Designing a minibinder for 8-oxo-dGTP diphosphatase

The target is a bacterial 8-oxo-dGTP diphosphatase, an enzyme that breaks down an oxidized nucleotide before it can enter DNA. The site spans a short helix, neighboring strands and loops, and the chain's tail.

Target sequence: MNLSPDTGKYPRLDVVCAVIRDGDQYLACQRSEIMREPLLWEFPGGKIEKGESLSLALHREVLEELTAKVTIRGILRPSVSLQNQKLIYLHPLLCTWQDDGIFALKEHKSFQWVKPDRFFSLKWCPPDVDILERLQDSQLESTQWWR

Starting binder, 65 residues: MTRRENIRYMAEMLVENIKPPNGLTNEIVLKDLQEIVEEIGKDVYTKEEIEEDKKFVEEVLKELQ

Structure prediction before any mutation:
Amino acid sequence: MNLSPDTGKYPRLDVVCAVIRDGDQYLACQRSEIMREPLLWEFPGGKIEKGESLSLALHREVLEELTAKVTIRGILRPSVSLQNQKLIYLHPLLCTWQDDGIFALKEHKSFQWVKPDRFFSLKWCPPDVDILERLQDSQLESTQWWR
Amino acid sequence: MTRRENIRYMAEMLVENIKPPNGLTNEIVLKDLQEIVEEIGKDVYTKEEIEEDKKFVEEVLKELQ
Repeated sequence: MNLSPDTGKYPRLDVVCAVIRDGDQYLACQRSEIMREPLLWEFPGGKIEKGESLSLALHREVLEELTAKVTIRGILRPSVSLQNQKLIYLHPLLCTWQDDGIFALKEHKSFQWVKPDRFFSLKWCPPDVDILERLQDSQLESTQWWR
Repeated sequence: MTRRENIRYMAEMLVENIKPPNGLTNEIVLKDLQEIVEEIGKDVYTKEEIEEDKKFVEEVLKELQ
């Protein structure tokens, strides 16, 4: 069960993440040893800055973290969770590579391309788990967005 | 879902899940979604079809307010 309507007493943090698909695989990035929640896997992304739209934040974070450009294909409902006394709204945006898919990790330790049936062979950050479960169940809906 | 149903879905997600105080206004939401619709459609649809979709975005956002 998600959080109740009286969640307004916790500070809210809005975060975007890039759900990058290439073929039938998704890009997972591993957090470094020096990050909070080290070595867990996540979709790359970061905090939305004041006045920044979702698409602007997404493109900025992908450039910063992956040195790459993506095309946004859709917006999914956020994963809403309470983490360290903050309400985290993790907004996933469906993406494909804008060019050849050449990228370089700037802050993450490593990456892996993962098919949906292998998502949980990796240990993910808690907010990302909800998104992963939906991607396994709603692949037909995401397919319509690629047209 | 059809193309127009997808546009409505995205608009609903933005309106329901992105609100002040993070600074997103109706104008920013409109521009953001119109840019996404153009990006999705530029290699698939004609310019005329994309402009119709962008007009539809505006109509849907008015309905949701």

All structures and changes in binding here are computed, not measured. Every swap is in the binder, and each mutant is built on and compared with the reference, the best design so far.

1. What does Met1Ile + Glu39Leu do? Prediction: Binding is reduced. Met1, at the binder's tip, only grazes target Gln144, while Glu39 in helix 2 rests on target Thr71. Leucine removes a charge there, but the mutant has no reliable placement to show which swap matters.

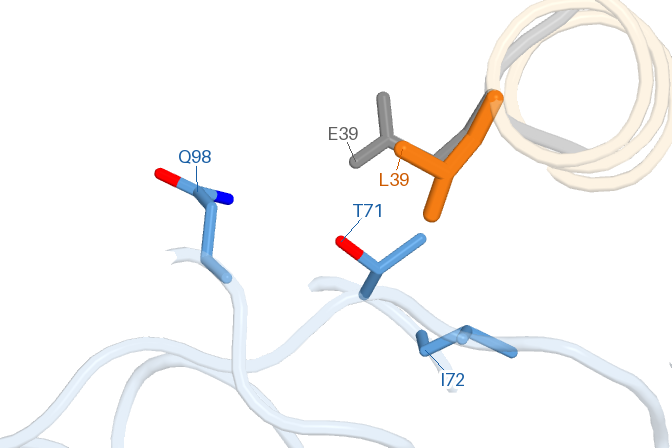
Glu39Leu overlaid on the earlier pose near Thr71, Ile72 and Gln98, with the old side chain gray, the new orange and target residues blue. In every panel, a dashed line is a polar contact in that particular model; the text goes by what most predictions agree on, which may be fewer bonds.

2. How does Met10Ile + Val57Ile fare? Prediction: Binding is about unchanged, and the reference stays. Met10 in helix 1 lies against target Gly74; Val57 in helix 3 has no lasting contact. Both swaps stay hydrophobic, which may explain the tolerance, though the mutant's placement is uncertain.

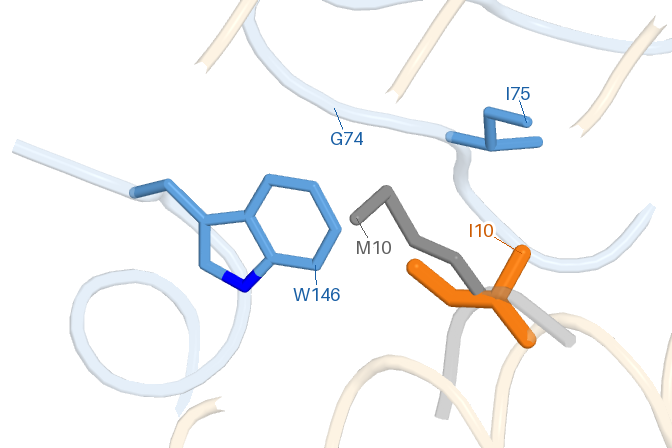
Met10Ile beside target Gly74, Ile75 and Trp146.

3. What about Glu16Lys + Asn17Tyr? Prediction: Binding is improved, making this the reference. In helix 1, Tyr17 keeps asparagine's contact with target Pro78 and its backbone hydrogen bond to Arg12, and also reaches Arg77 and Tyr89. The broad ring plausibly helps, as position 16 has no steady contact either way, but neither swap is tested alone.

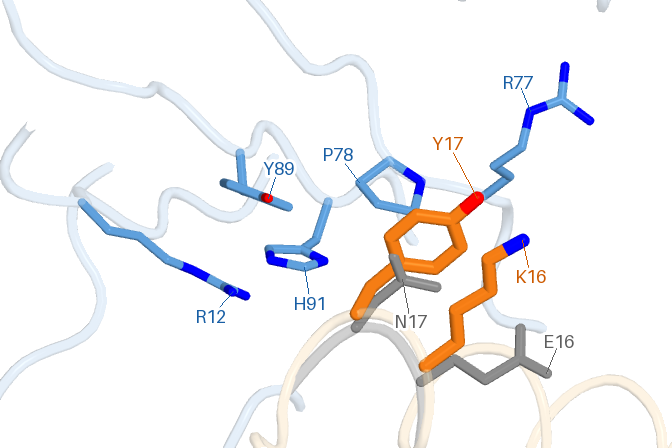
Asn17Tyr and Glu16Lys with target Arg12, Arg77, Pro78 and Tyr89.

4. What follows from Met10Val + Glu39Ile? Prediction: Affinity decreases sharply. In the current reference, Met10 covers target Gly74 and Ile75, and Glu39 hydrogen-bonds to His59 and the Ile72 backbone. Valine is shorter and isoleucine's side chain cannot make those bonds, though no dependable pose confirms either cause.

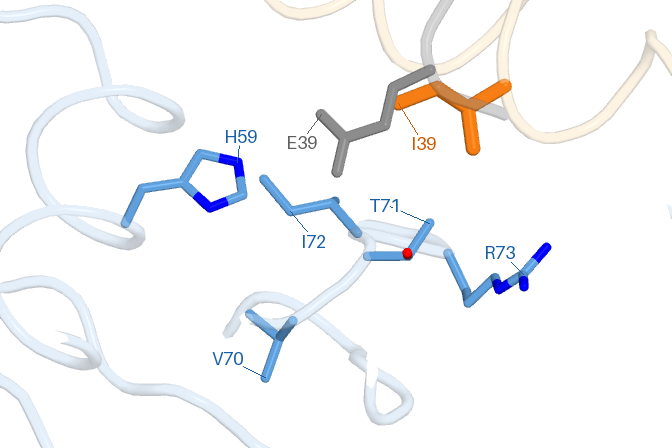
Glu39Ile near target His59, Thr71 and Ile72.

5. How does Leu14Lys + Asp32Glu compare? Prediction: The modelled interaction gets much weaker. Leu14 in helix 1 sits on target Leu54 and Ile75, a greasy spot ill suited to charge. Asp32 in helix 2 hydrogen-bonds along target Ser53 to Ser55, where glutamate may be too long. The mutant's position is unresolved.

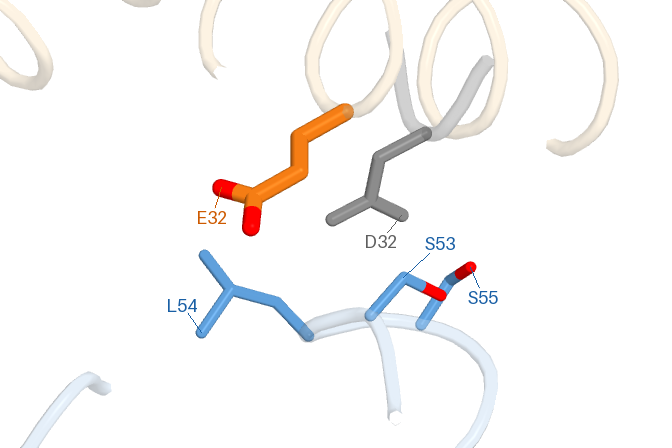
Asp32Glu beside target Ser53, Leu54 and Ser55.

6. What happens with Tyr17Lys + Glu39Asp? Prediction: The mutant is far less likely to bind, by the model, and has no trustworthy pose. Lysine replaces the ring with a positive charge near target Arg12 and Arg77, while aspartate may fall short of His59.

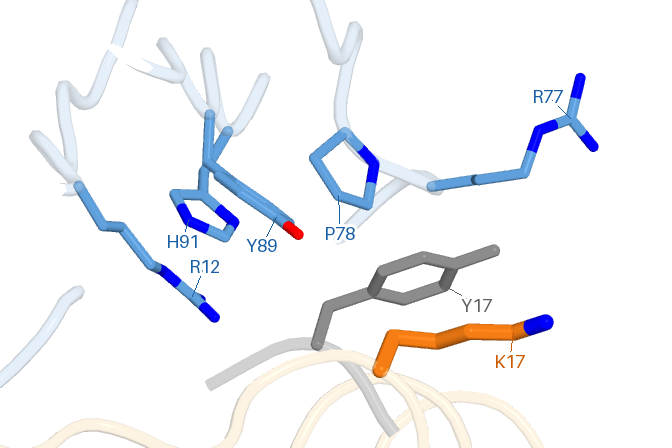
Tyr17Lys overlaid on the earlier pose near target Arg12, Arg77, Pro78 and Tyr89.

7. And Tyr17Leu + Ile18Thr? Prediction: Binding is reduced. Leucine offers less surface than tyrosine to target Pro78 and Tyr89, and threonine is smaller and more polar than Ile18, which meets target Leu54 and His91. Poorer packing by helix 1 is plausible, but the new contacts are unknown.

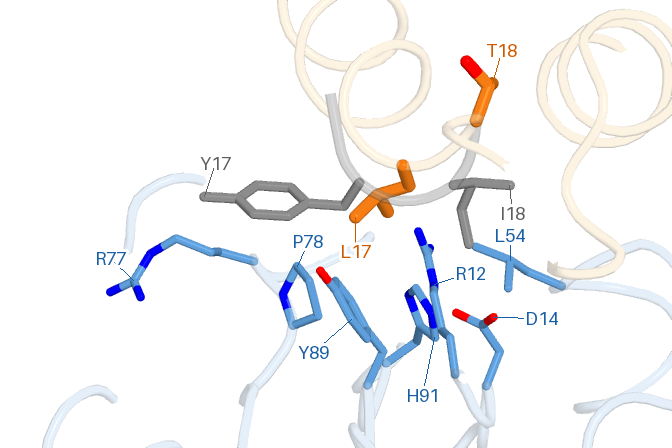
Tyr17Leu and Ile18Thr with target Leu54, Pro78, Tyr89 and His91.

8. What does Met1Glu + Met13Arg bring? Prediction: The pair is very harmful. Met1 merely brushes the target's tail, whereas Met13 in helix 1 leans on target Arg77. Arginine against arginine may repel, although no clear binding mode emerges.

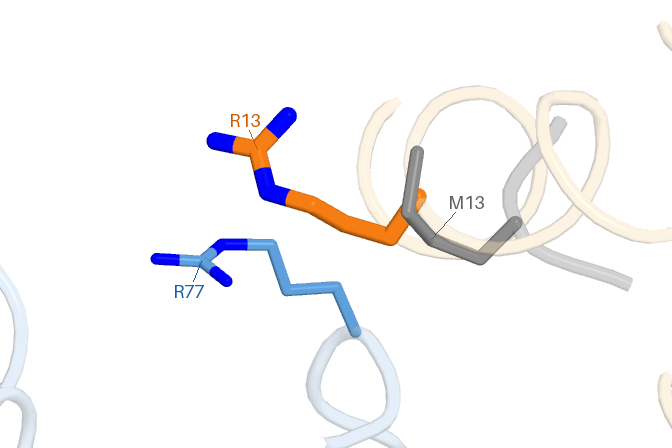
Met13Arg beside target Arg77.

9. How does Ile18Met + Asp32Tyr do? Prediction: Affinity decreases. Methionine changes the shape presented to target Leu54 and His91, and bulky tyrosine is unlikely to reproduce aspartate's bonds to Ser53 and Ser55. Both explanations are tentative without a settled pose.

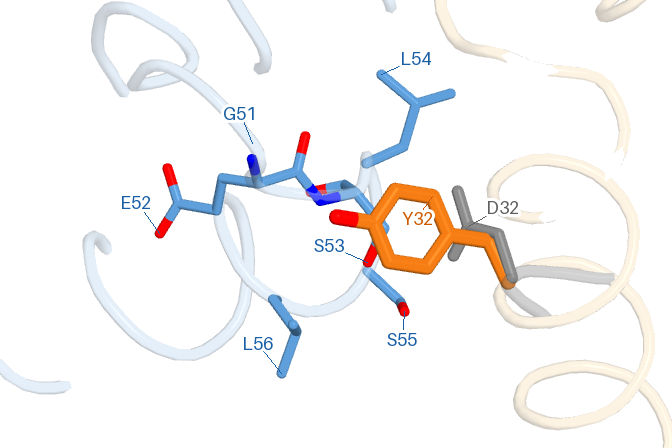
Asp32Tyr overlaid on the earlier pose near target Ser53, Leu54 and Ser55.

10. What about Asp32Glu + Ile36Val? Prediction: The modelled interaction gets weaker. Glutamate again lengthens position 32, while valine trims the helix 2 side chain that touches target Ser55, Ile72 and Ile75. Either could loosen the fit; the mutant cannot be placed with confidence.

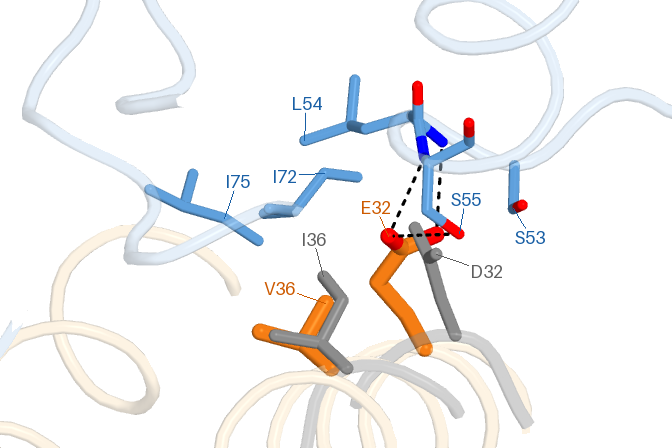
Asp32Glu and Ile36Val with target Ser53, Ser55, Ile72 and Ile75.

11. What comes of Leu14Lys + Glu39Asp? Prediction: Binding is greatly reduced, with no firm pose. Charge beside target Leu54 and a shorter reach toward His59 are both suspects. Each swap appears in an earlier unfavorable pair, but never alone.

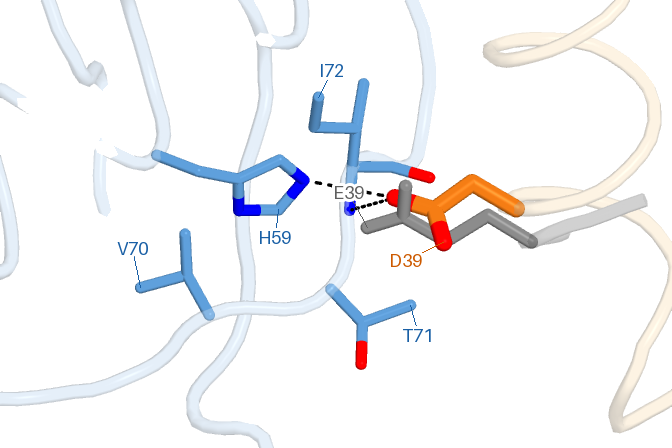
Glu39Asp near target His59, Thr71 and Ile72.

12. How does Met13Tyr + Val44Leu compare? Prediction: Affinity increases greatly, and this becomes the reference. Methionine touches only target Arg77; Tyr13 adds Ile75, Pro78 and His91, hydrogen-bonding to the histidine. Leu44, in a loop, just reaches target Trp146 and Arg147, which valine does not, so the ring seems the larger contributor, though it is not isolated. Elsewhere, binder Asn6 and Pro21 gain contacts while Leu14, Tyr17 and Ile28 lose some.

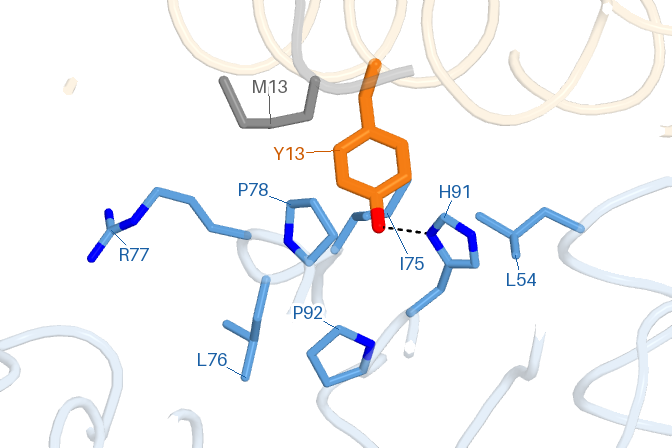
Met13Tyr among target Ile75, Arg77, Pro78 and His91.

13. What does Asn22Ser + Asp32Thr do? Prediction: Binding is reduced. At the end of helix 1, Ser22 touches target Arg12 but loses asparagine's backbone bond to Gly51. Thr32 keeps the bond to the target's Leu54 backbone but not those to Ser53 and Ser55. The binder shifts and Tyr13 loses its bond to target His91, suggesting that these anchors help position it.

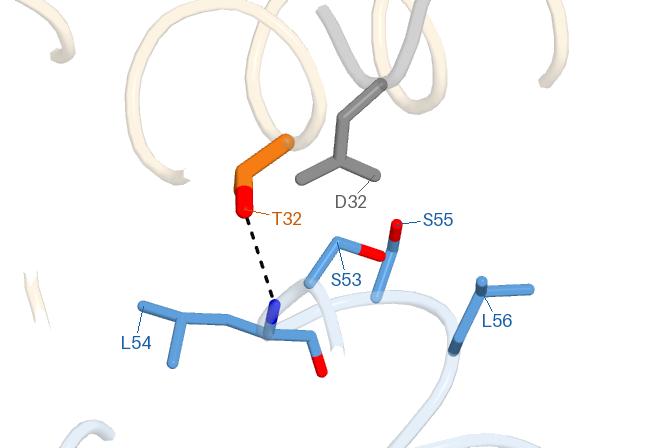
Asp32Thr beside target Ser53, Leu54 and Ser55.

14. And Pro21Ala + Asn22Met? Prediction: The modelled interaction gets stronger, giving a new reference. Ala21 gives up proline's contacts with target Arg12 and Asp14 but makes a backbone hydrogen bond to Lys50. Met22 retains the Gly51 bond and extends to target Asp14 and Ile48, whose hydrophobic side chain suits it. Either swap could contribute.

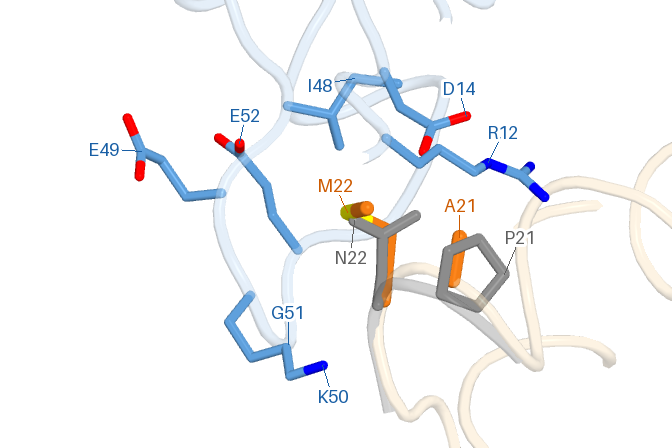
Asn22Met and Pro21Ala with target Arg12, Asp14, Ile48, Lys50 and Gly51.

15. What happens with Tyr9Ile + Tyr13Thr? Prediction: Affinity decreases steeply. Tyr9 in helix 1 covers target Ile75 and hydrogen-bonds to the Arg77 backbone; isoleucine only skims Thr143. Thr13 keeps target Ile75 and Arg77 but misses Pro78 and His91. The smaller side chains apparently cannot replace the rings' reach and bonds.

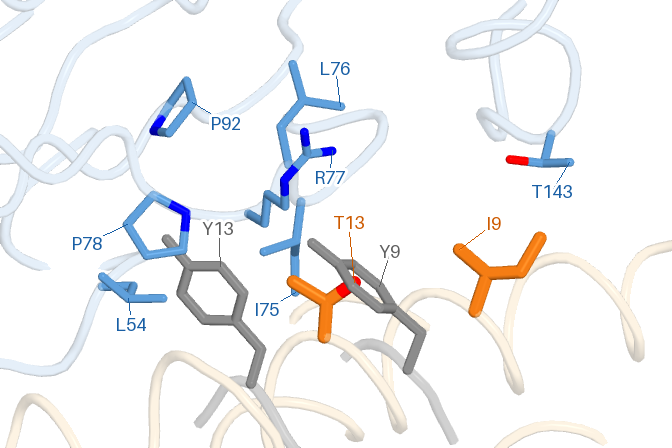
Tyr13Thr and Tyr9Ile with target Ile75, Arg77, Pro78 and Thr143.

16. How does Ala21Leu + Leu44Ala fare? Prediction: The pair is harmful. Leu21 trades the backbone bond to target Lys50 for contact with Arg12, and Ala44 no longer reaches target Trp146 as leucine does. Either loss could be responsible.

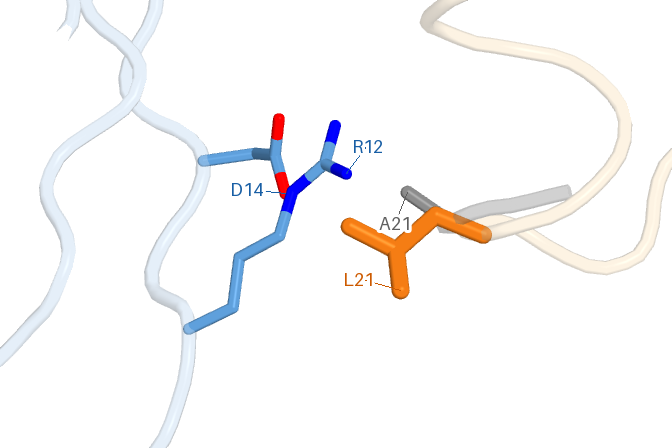
Ala21Leu beside target Arg12 and Asp14.

17. What about Ala21Trp + Lys42Glu? Prediction: Binding is essentially unchanged, so the reference stands. Trp21 also loses the Lys50 bond but lies against target Pro5 and Arg12, perhaps compensating. Glu42 in helix 2 drops a faint contact with target Gln98. Bulk at position 21 thus seems tolerable, pointing tentatively to Leu44Ala in the previous mutant.

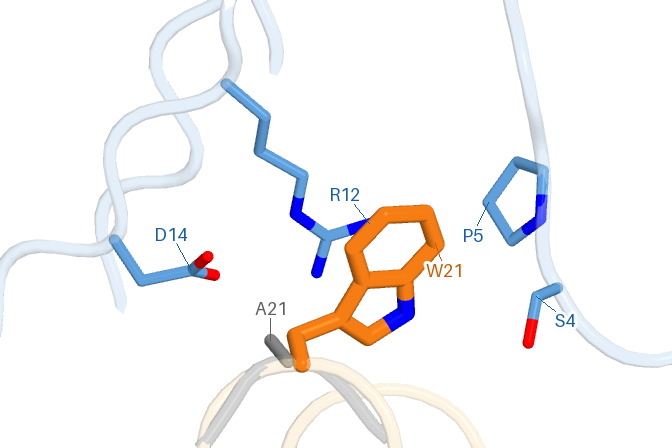
Ala21Trp beside target Pro5 and Arg12.

18. What does Asn6Leu + Tyr13Pro bring? Prediction: The mutant is much less likely to bind, by the model. Leu6 in helix 1 touches target Trp145 just as asparagine does. Pro13 only grazes target Ile75, Leu76 and Pro78 and loses His91. Proline also tends to disrupt helices, making it the likelier cause.

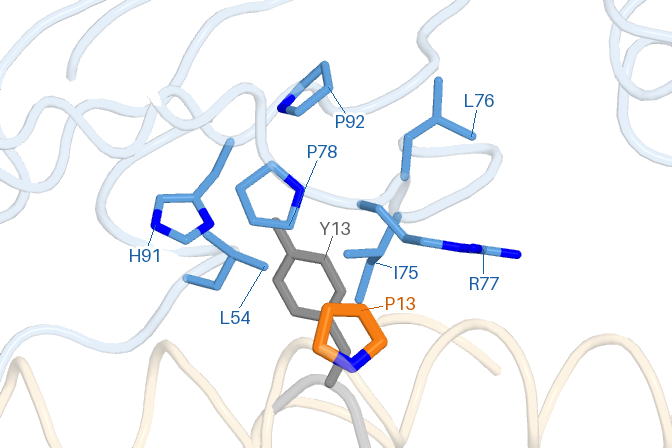
Tyr13Pro near target Ile75, Leu76, Pro78 and His91.

19. How does Tyr9Lys + Met22Glu compare? Prediction: Binding is greatly reduced. Neither new side chain keeps a steady contact: position 9 leaves target Ile75 and Arg77, and position 22 leaves Asp14, Ile48 and Gly51. Glutamate may be repelled by Asp14, and lysine by Arg77. Binder Tyr13 also loses target Pro78 and His91.

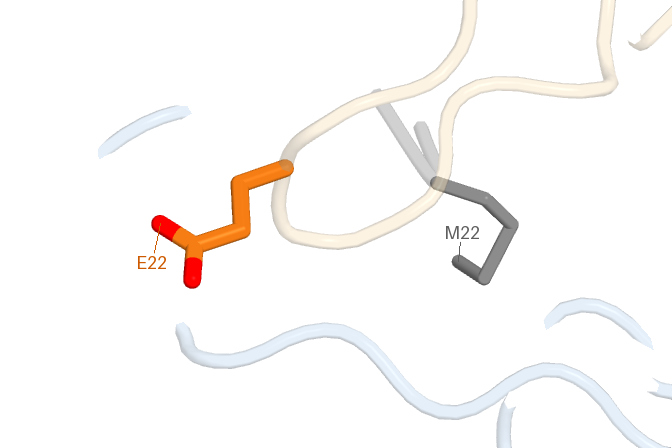
Met22Glu with the old binder overlaid on the new pose, and no target residue near enough to draw.

The best design is mutant 14, carrying Met13Tyr + Glu16Lys + Asn17Tyr + Pro21Ala + Asn22Met + Val44Leu. Its interface is modelled with confidence, and its predicted binding is greatly improved over the start.

Final sequence: MTRRENIRYMAEYLVKYIKPAMGLTNEIVLKDLQEIVEEIGKDLYTKEEIEEDKKFVEEVLKELQ

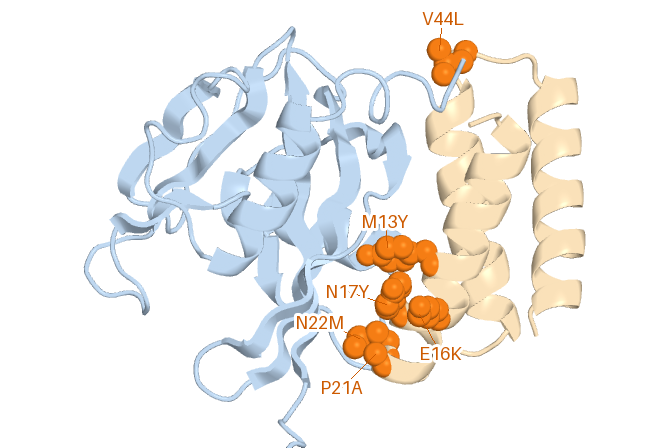
The final complex, with the target pale blue, the binder pale orange and side chains that differ from the start as orange spheres.

What does this target want? On helix 1, the predictions favor tyrosines at binder positions 9, 13 and 17, spread over target Ile75, Arg77, Pro78, Tyr89 and His91. They favor hydrophobic Leu14 and Ile18 against target Leu54, and Met22 reaching Ile48. On helix 2, they favor Asp32 bonding along target Ser53 to Ser55, Ile36 beside it, and Glu39 bonding to His59 and the Ile72 backbone. Binder Met10 and Leu44 meet the tryptophans of the target's tail, and Asp43 forms a salt bridge with target Arg73.

Position 21 appears to accept small or large side chains. The predictions argue against charges at 9, 13, 14, 17 or 22, shrinking the tyrosines, proline at 13, and changing the length or chemistry of the acids at 32 and 39. Because the swaps all come in pairs, each single-position preference remains an inference.